Binder variants against a Pseudomonas DUF2528 family protein

The target was a DUF2528 family protein from Pseudomonas: MRNDSDIYNDIGAILFDVAPEGACKVVMRAQLAQELDSCEYEYDFVDEQGNVSWFTAGGRANADMLKLLVELRNWYFQNKLTAGMSVWSGCEVTIDLVEGKIGIEFVYPQ

The starting minibinder was: GIRIENIVDVVRRKKGSLRRVLVTIVFDGKYVFIKAIIIDLESGETRPYEVVLVNADRSRVEEAVENIVEQLRQ

In silico complex, binder last:
């Protein structure tokens, strides 16, 4: 099993690749099904003037992202929550394309 | 092979404007890719929503589309 930093780098690489021209920041909001067989996505980007606009990543990128989010969730299950605590069901990933920095915020089921 | 289906619907929100929903479903091997484009008919603003399903049968795909449409009626 890879460590989580390798998984984050691969997520960032996808987001960097699908980012619209002129984007300074990209935001992905993802909701991963409990069964790990589907994921729902919304994407936004911020341009140099601070305007926010949506975009779509497309099926191939979304399929690759599903694999990575499943891998990341499994990593959390095996390394962080072996005592039976809830594992996240979604996330908001932010990429600063200028500085090459990734941020992630997890969403947990009720 | 790749198979594509399109669905167009008009949805009235409980308290809001009419919306048009354009759903494109792409069947590609073990994957199903769903893209919904939501168009607010008063403002003209659009919002996409994307879903990937793995190894989904027809009923799972129909359920996913119905869930998207139902959320828009809220």
């Amino acid at each position: 099993m890879r460590n989580d930093s390798d998984i984050y780098n691969d997520i960032g690489a996808i987001l960097f690749d699908v980012a619209p021209e002129g984007a300074c920041k990209v935001v992905m909001r993802a909701q991963l099904a409990q069964e790990l067989d589907s994921c729902e996505y919304e994407y936004d980007f911020v341009d140099e003037q601070g305007n926010v606009s949506w975009f779509t990543a497309g099926g191939r990128a979304n399929a690759d992202m599903l694999k990575l989010l499943v891998e990341l969730r499994n990593w959390y299950f095996q390394n962080k929550l072996t005592a039976g605590m809830s594992v996240w069901s979604g996330c908001e990933v932010t990429i600063d394309l200028v500085e090459g920095k990734i941020g992630i915020e997890f969403v947990y089921p009720q | 092979g790749i198979r594509i289906e399109n669905i167009v619907d008009v949805v009235r929100r409980k308290k809001g404007s009419l919306r048009r929903v354009l759903v494109t479903i792409v069947f590609d091997g073990k994957y199903v890719f769903i893209k919904a484009i939501i168009i607010d008919l008063e403002s003209g603003e659009t919002r996409p929503y994307e879903v990937v399903l793995v190894n989904a049968d027809r009923s799972r795909v129909e359920e996913a589309v119905e869930n998207i449409v139902e959320q828009l009626r809220q």

Every structure and outcome here reflects a computed view of the interface, and none was measured experimentally.

The first variant, Y49->K, was predicted to improve binding over the starting design. On the binder's fourth strand, tyrosine had rested against target E40 and E42 and hydrogen-bonded to E40. Lysine formed salt bridges with both glutamates, suggesting that a positive charge suited this acidic patch. Binder R60 and Q71 also gained polar contacts, while T46 and V52 lost some packing. This variant became the template, the best design so far and the basis for further mutations.

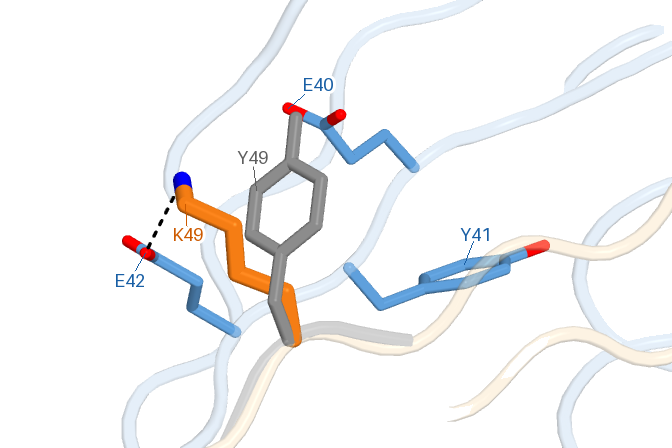
Y49->K beside target E40, Y41 and E42, with the old side chain gray, the new one orange and target residues blue. Each close-up shows one of several predicted models, with close polar atoms joined by dashes; some don't hold up in repeat predictions, and the text doesn't count them.

Y31->I/V52->I lowered predicted affinity relative to the template. On the binder's third strand, I31 only grazed target A63, where tyrosine had packed. I52 kept valine's contacts and added target G59, but binder V54 no longer packed against target D37. Either the shorter reach at 31 or the extra bulk at 52 could have been responsible.

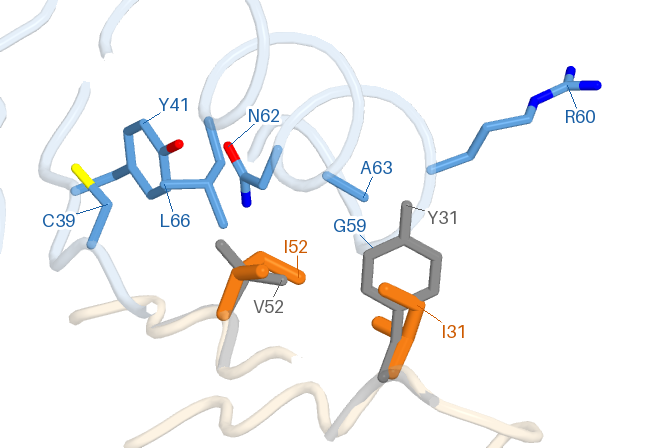
Y31->I/V52->I with target C39, Y41, G59, N62, A63 and L66.

E50->I was predicted to diminish binding sharply. This fourth-strand glutamate had hydrogen-bonded to target N62 and to the backbone of A57 and G58. Isoleucine kept the backbone pairing with target Y41 and lay against Y41 and T56, but its side chain could form no hydrogen bonds. Placing a purely hydrocarbon group among these polar partners was the likely cost.

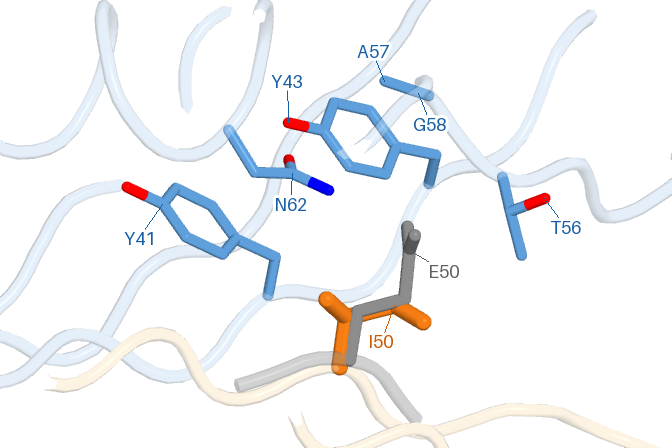
E50->I among target Y41, T56, A57, G58 and N62.

E50->W/V52->S underperformed the template in silico by a wide margin. Tryptophan lay against target Y41, Y43 and T56 without glutamate's side-chain hydrogen bonds. Serine hydrogen-bonded to target Y41 and the N62 backbone, but gave up valine's packing with Y41, A63 and L66. A bulky ring in a polar site and a small polar group in a largely nonpolar one may both have hurt.

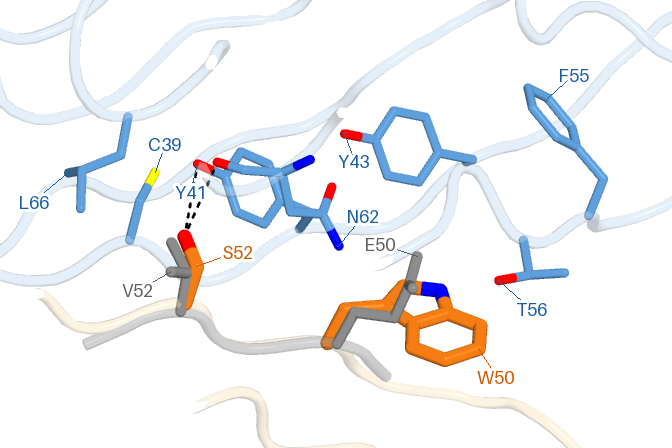
E50->W/V52->S near target Y41, Y43, T56, N62 and L66.

With P48->A, predicted binding improved. Proline had touched target W54 and T56, whereas alanine touched only W54. Around it, however, binder K35 now met T56, and binder I37 and T46 settled against W54. Proline lacks an amide hydrogen and restricts the backbone, so replacing it may have let the fourth strand and its neighbor sit more comfortably. The mutation was carried forward.

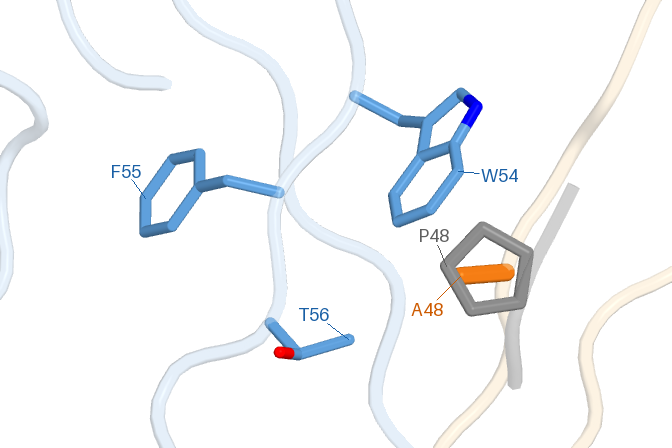
P48->A next to target W54, F55 and T56.

V8->D/E63->A was predicted to be beneficial. Binder position 8, on the first strand, and position 63, on the helix, had no stable contact with the target before or after. The contacts therefore did not explain the gain, and neither mutation could be credited alone. Both entered the template.

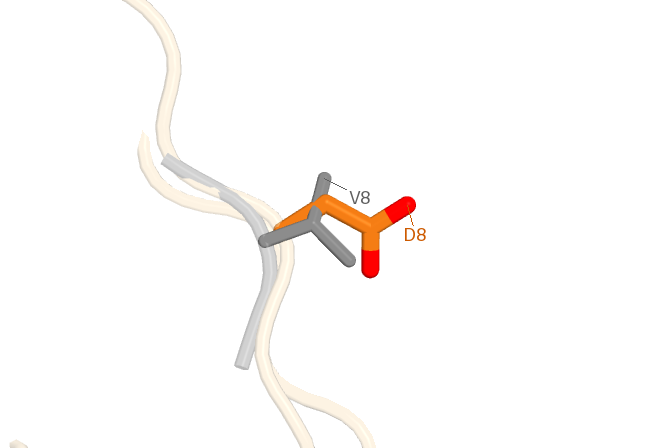
V8->D, with no target residue close enough to be drawn.

T46->S/E50->N/L72->A left predicted binding essentially unchanged, and the template was retained. Serine preserved threonine's hydrogen bonds to target W54 but not its packing, and binder position 72 stayed out of contact. Asparagine lost glutamate's bonds to target A57, G58 and N62, instead adding one to the Y41 backbone and nestling against Y41, Y43 and T56. Set beside E50->I, this suggested that another polar residue could find alternative partners here, although the accompanying mutations might have masked a cost.

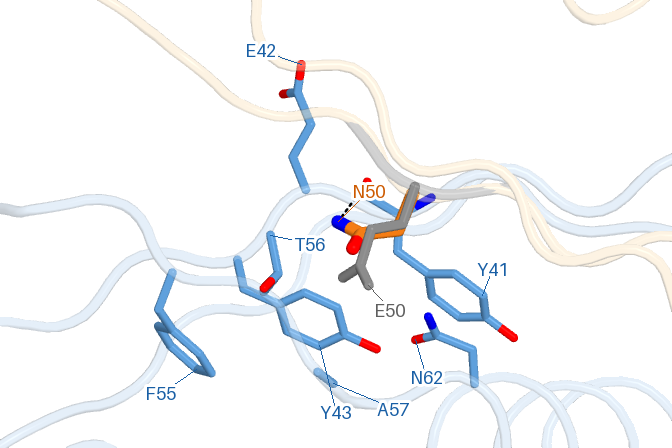
E50->N with target Y41, Y43, T56, A57 and N62.

K35->R was predicted to be neutral and was not adopted. From the binder's third strand, arginine leaned on target T56 just as lysine had. The two long, positively charged side chains appeared interchangeable for this contact.

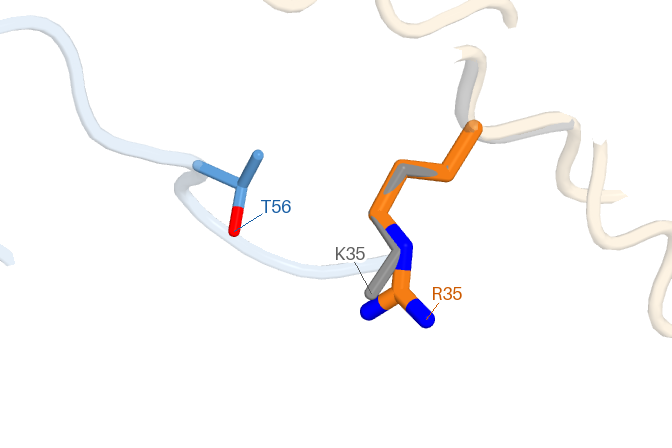
K35->R beside target T56.

I25->V/V69->K/L72->A outperformed the template in silico. Position 25 lay on the binder's second strand and the other two on its helix, and none engaged the target steadily in either form. An effect on the binder's own fold was possible, but the contacts offered no explanation. All three mutations were carried forward together.

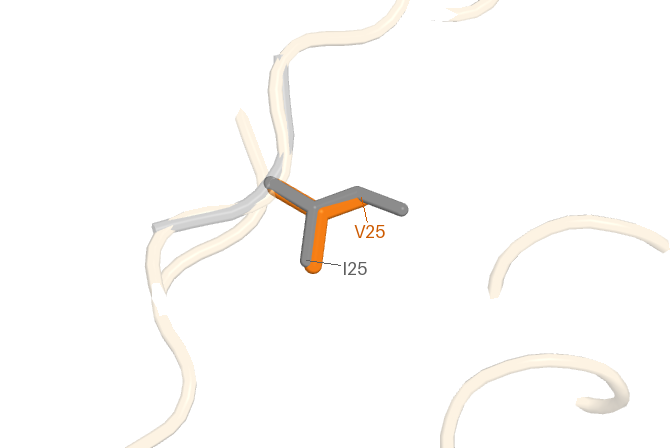
I25->V, with no target residue within drawing distance.

Predicted affinity was about the same after V54->R, so valine stayed. Both residues paired with the backbone of target D37 and rested against it. Despite that nearby acid, arginine formed no salt bridge. The main role of this fourth-strand position may have been its backbone hydrogen bond, which either residue could supply.

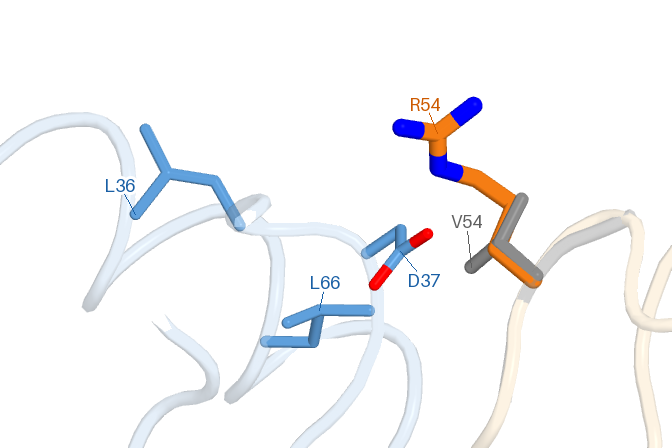
V54->R near target L36, D37 and L66.

R47->V made no appreciable difference to predicted binding and was set aside. On the fourth strand, arginine had formed a salt bridge with target D44 while sitting close to the positive charge of target R29. Valine had neither interaction and only brushed target W54, to which binder T46 lost a hydrogen bond. Removing an attraction and a repulsion together may have roughly balanced out.

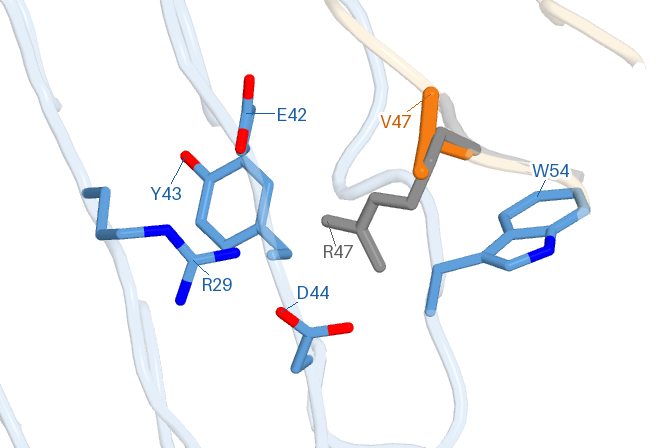
R47->V among target R29, E42, D44 and W54.

K49->R/V52->L performed on a par with the template in silico and did not replace it. In this template, binder K49 formed its salt bridge with target E42; arginine bridged to E40 instead while still touching E42. Leucine held the backbone bond to target C39 and the contacts with N62, A63 and L66, but lost Y41, and binder F33 came away from target A63. Conserving positive charge at 49 and aliphatic character at 52 seemed sufficient.

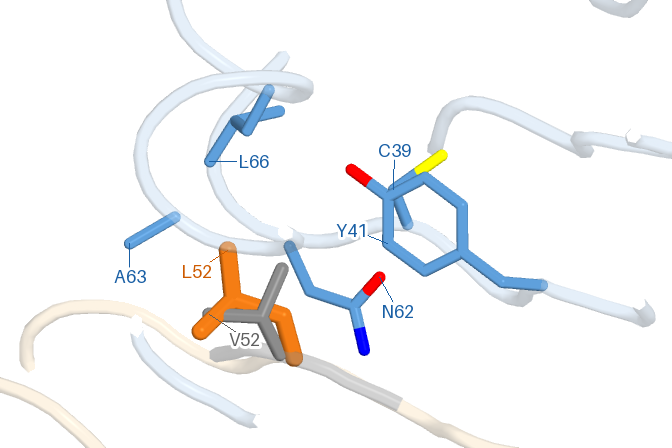
V52->L with target C39, Y41, N62, A63 and L66.

For E50->N/V52->F/R60->Q, predicted affinity was far lower. N50 lacked glutamate's side-chain hydrogen bonds and this time made no substitute bond. F52 lost contact with target Y41, while binder Y31 and F33 both separated from target A63. On the binder's helix, Q60 gave up arginine's salt bridge to target D37 and hydrogen bond to S38. Since asparagine had been tolerated earlier, the large ring or the lost charge seemed likelier causes, though neither was isolated.

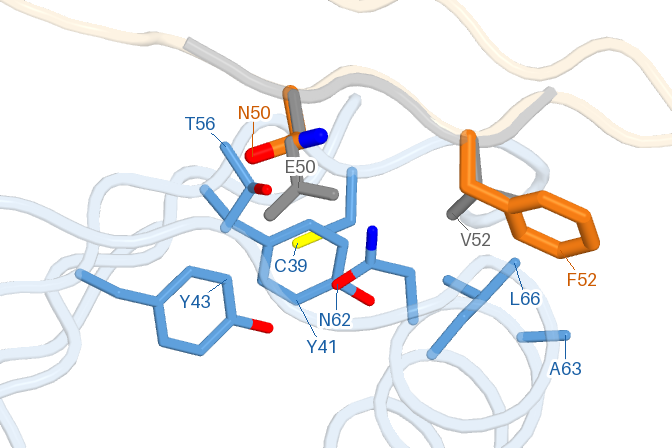
E50->N/V52->F near target Y41, T56, N62, A63 and L66.

R47->K/K49->R/V52->R was predicted to be strongly deleterious. The binder could not be placed reliably on the target, so there were no new contacts to interpret. The first two mutations conserved charge, whereas the third put a long, charged side chain where valine had fitted against target Y41, N62, A63 and L66. That made V52->R the most plausible cause, on chemical grounds only.

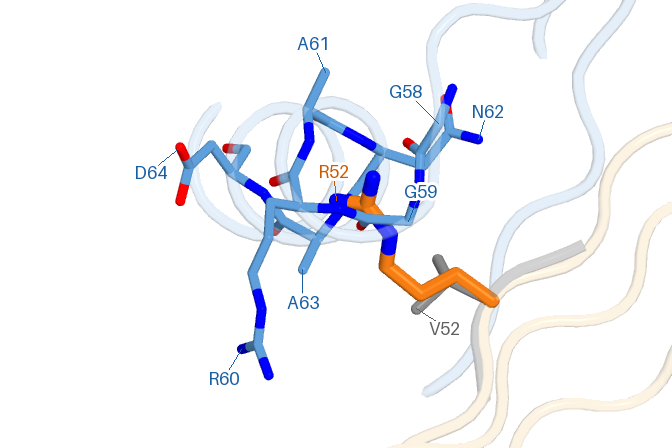
V52->R laid onto the earlier design's pose, with target residues G58 through D64.

F33->S/V52->L had a neutral predicted effect, and the template stood. Binder F33 had covered target G59 and A63, whereas serine scarcely reached G59. Leucine retained the backbone bond to target C39 and packing with N62 and A63, but not Y41 or L66. The contacts did not explain why so much lost packing was tolerated.

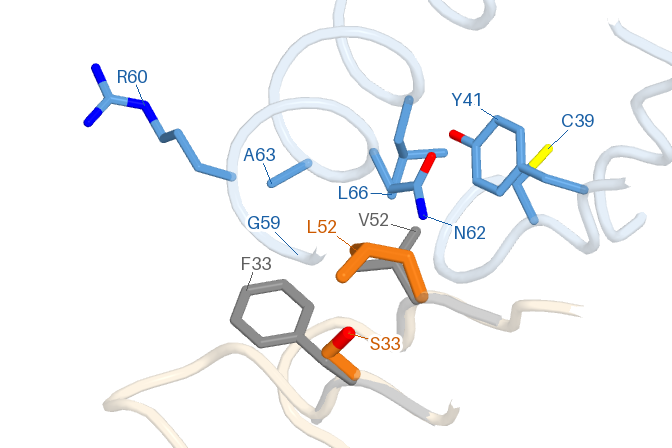
F33->S/V52->L with target Y41, G59, N62, A63 and L66.

R47->F left predicted binding about where it was and was not kept. Like valine, phenylalanine removed both the salt bridge to target D44 and the like-charge pairing with target R29. Its ring made only glancing contact with target W54, so an aromatic residue apparently added little here.

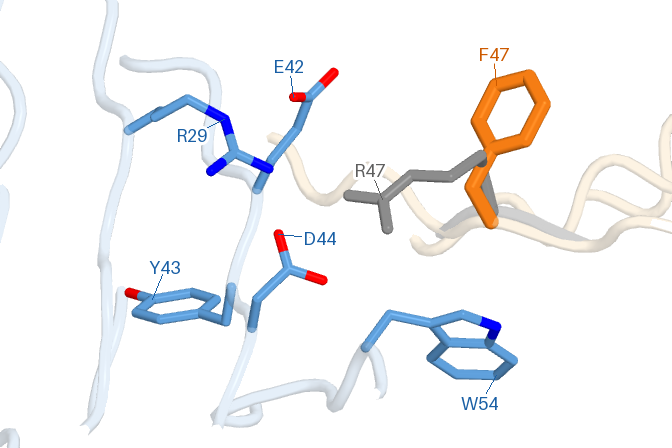
R47->F beside target R29, E42, D44 and W54.

K35->Y/A48->Y/V52->F reduced predicted binding. Y35 lost lysine's contact with target T56 and hardly reached G59, while Y48 touched T56 as well as W54. F52 again lacked valine's contact with target Y41, and binder Y31 and F33 again left target A63. Binder N67 also lost its hydrogen bond to target E40. The pattern shared by both F52 variants suggested that the ring crowded the third strand away from the target helix, though the new tyrosines could have contributed.

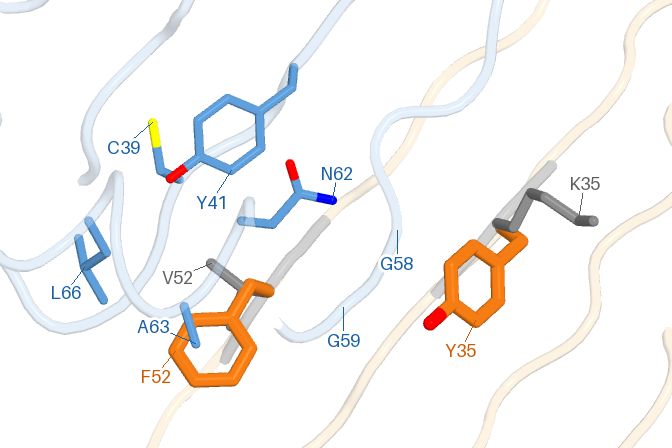
K35->Y/V52->F near target Y41, G59, N62, A63 and L66.

F33->Y matched the template in silico, and phenylalanine was retained. Tyrosine stayed against target G59 but lost A63, while binder Y31 gained a hydrogen bond to target K67. These small changes along the target helix may have offset each other.

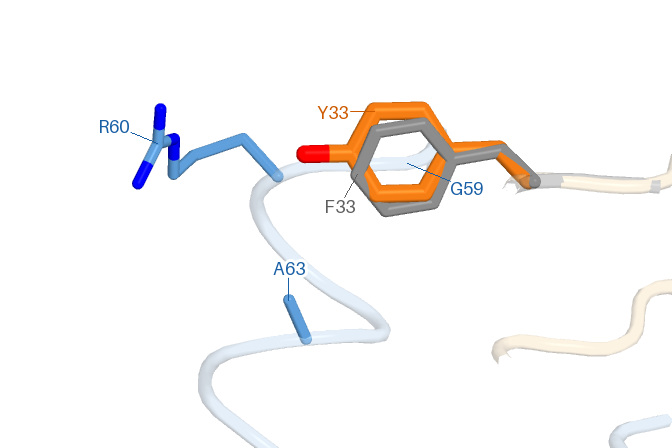
F33->Y next to target G59, R60 and A63.

With T46->S alone, predicted affinity was effectively unchanged, so threonine remained. Serine kept the backbone and side-chain hydrogen bonds to target W54 but lost the packing, and binder R47 gained a salt bridge with target E42. Threonine's methyl group appeared dispensable.

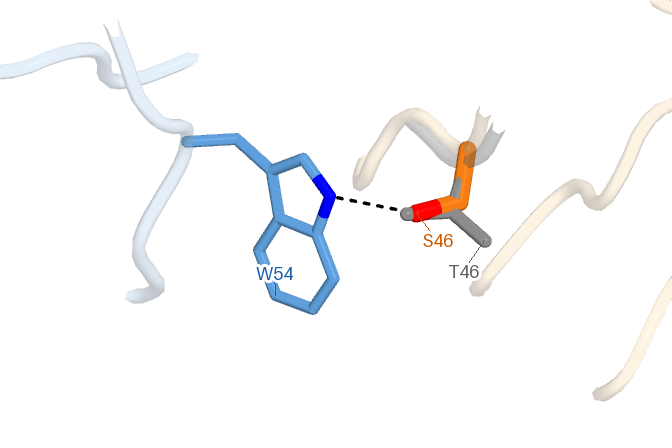
T46->S beside target W54.

The best design overall carried V8->D/I25->V/P48->A/Y49->K/E63->A/V69->K/L72->A. Its interface was modelled with confidence, and its predicted binding was greatly improved over the start. Its sequence was: GIRIENIDDVVRRKKGSLRRVLVTVVFDGKYVFIKAIIIDLESGETRAKEVVLVNADRSRVEAAVENIKEQARQ

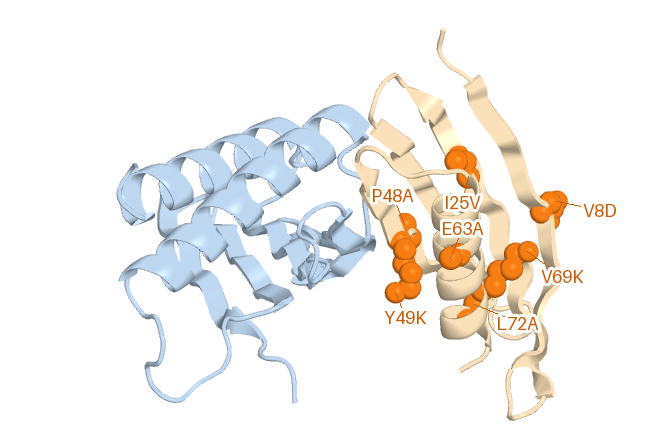
The final complex, with the target pale blue, the binder pale orange and side chains that differ from the start as orange spheres.

Taken together, the predictions favored a binder whose fourth strand paired with the target backbone, joining binder positions 50, 52 and 54 to target Y41, C39 and D37. Along that strand they favored a positive residue at 49, facing target E40 and E42, and alanine over proline at 48, beside target W54. Position 50 did best with a polar side chain able to make hydrogen bonds: glutamate or, in one combination, asparagine. Position 52 suited a modest aliphatic residue against target N62, A63 and L66, with valine retained and leucine tolerated.

Around this core, the best design kept binder Y31 against target A63 and binder R60 paired with target D37. Variants replacing either had lower predicted affinity, though always alongside other mutations. Binder positions 33, 35, 46, 47 and 54 each accepted at least one alternative without a predicted gain. Some gains came from grouped mutations away from the interface, so the rest of the binder also deserved attention.

The predictions argued most directly against a nonpolar residue such as isoleucine at binder position 50. On the less certain evidence of combined mutations, they also favored avoiding tryptophan at 50 and aromatic, charged or small polar residues at 52, where even isoleucine remained in doubt.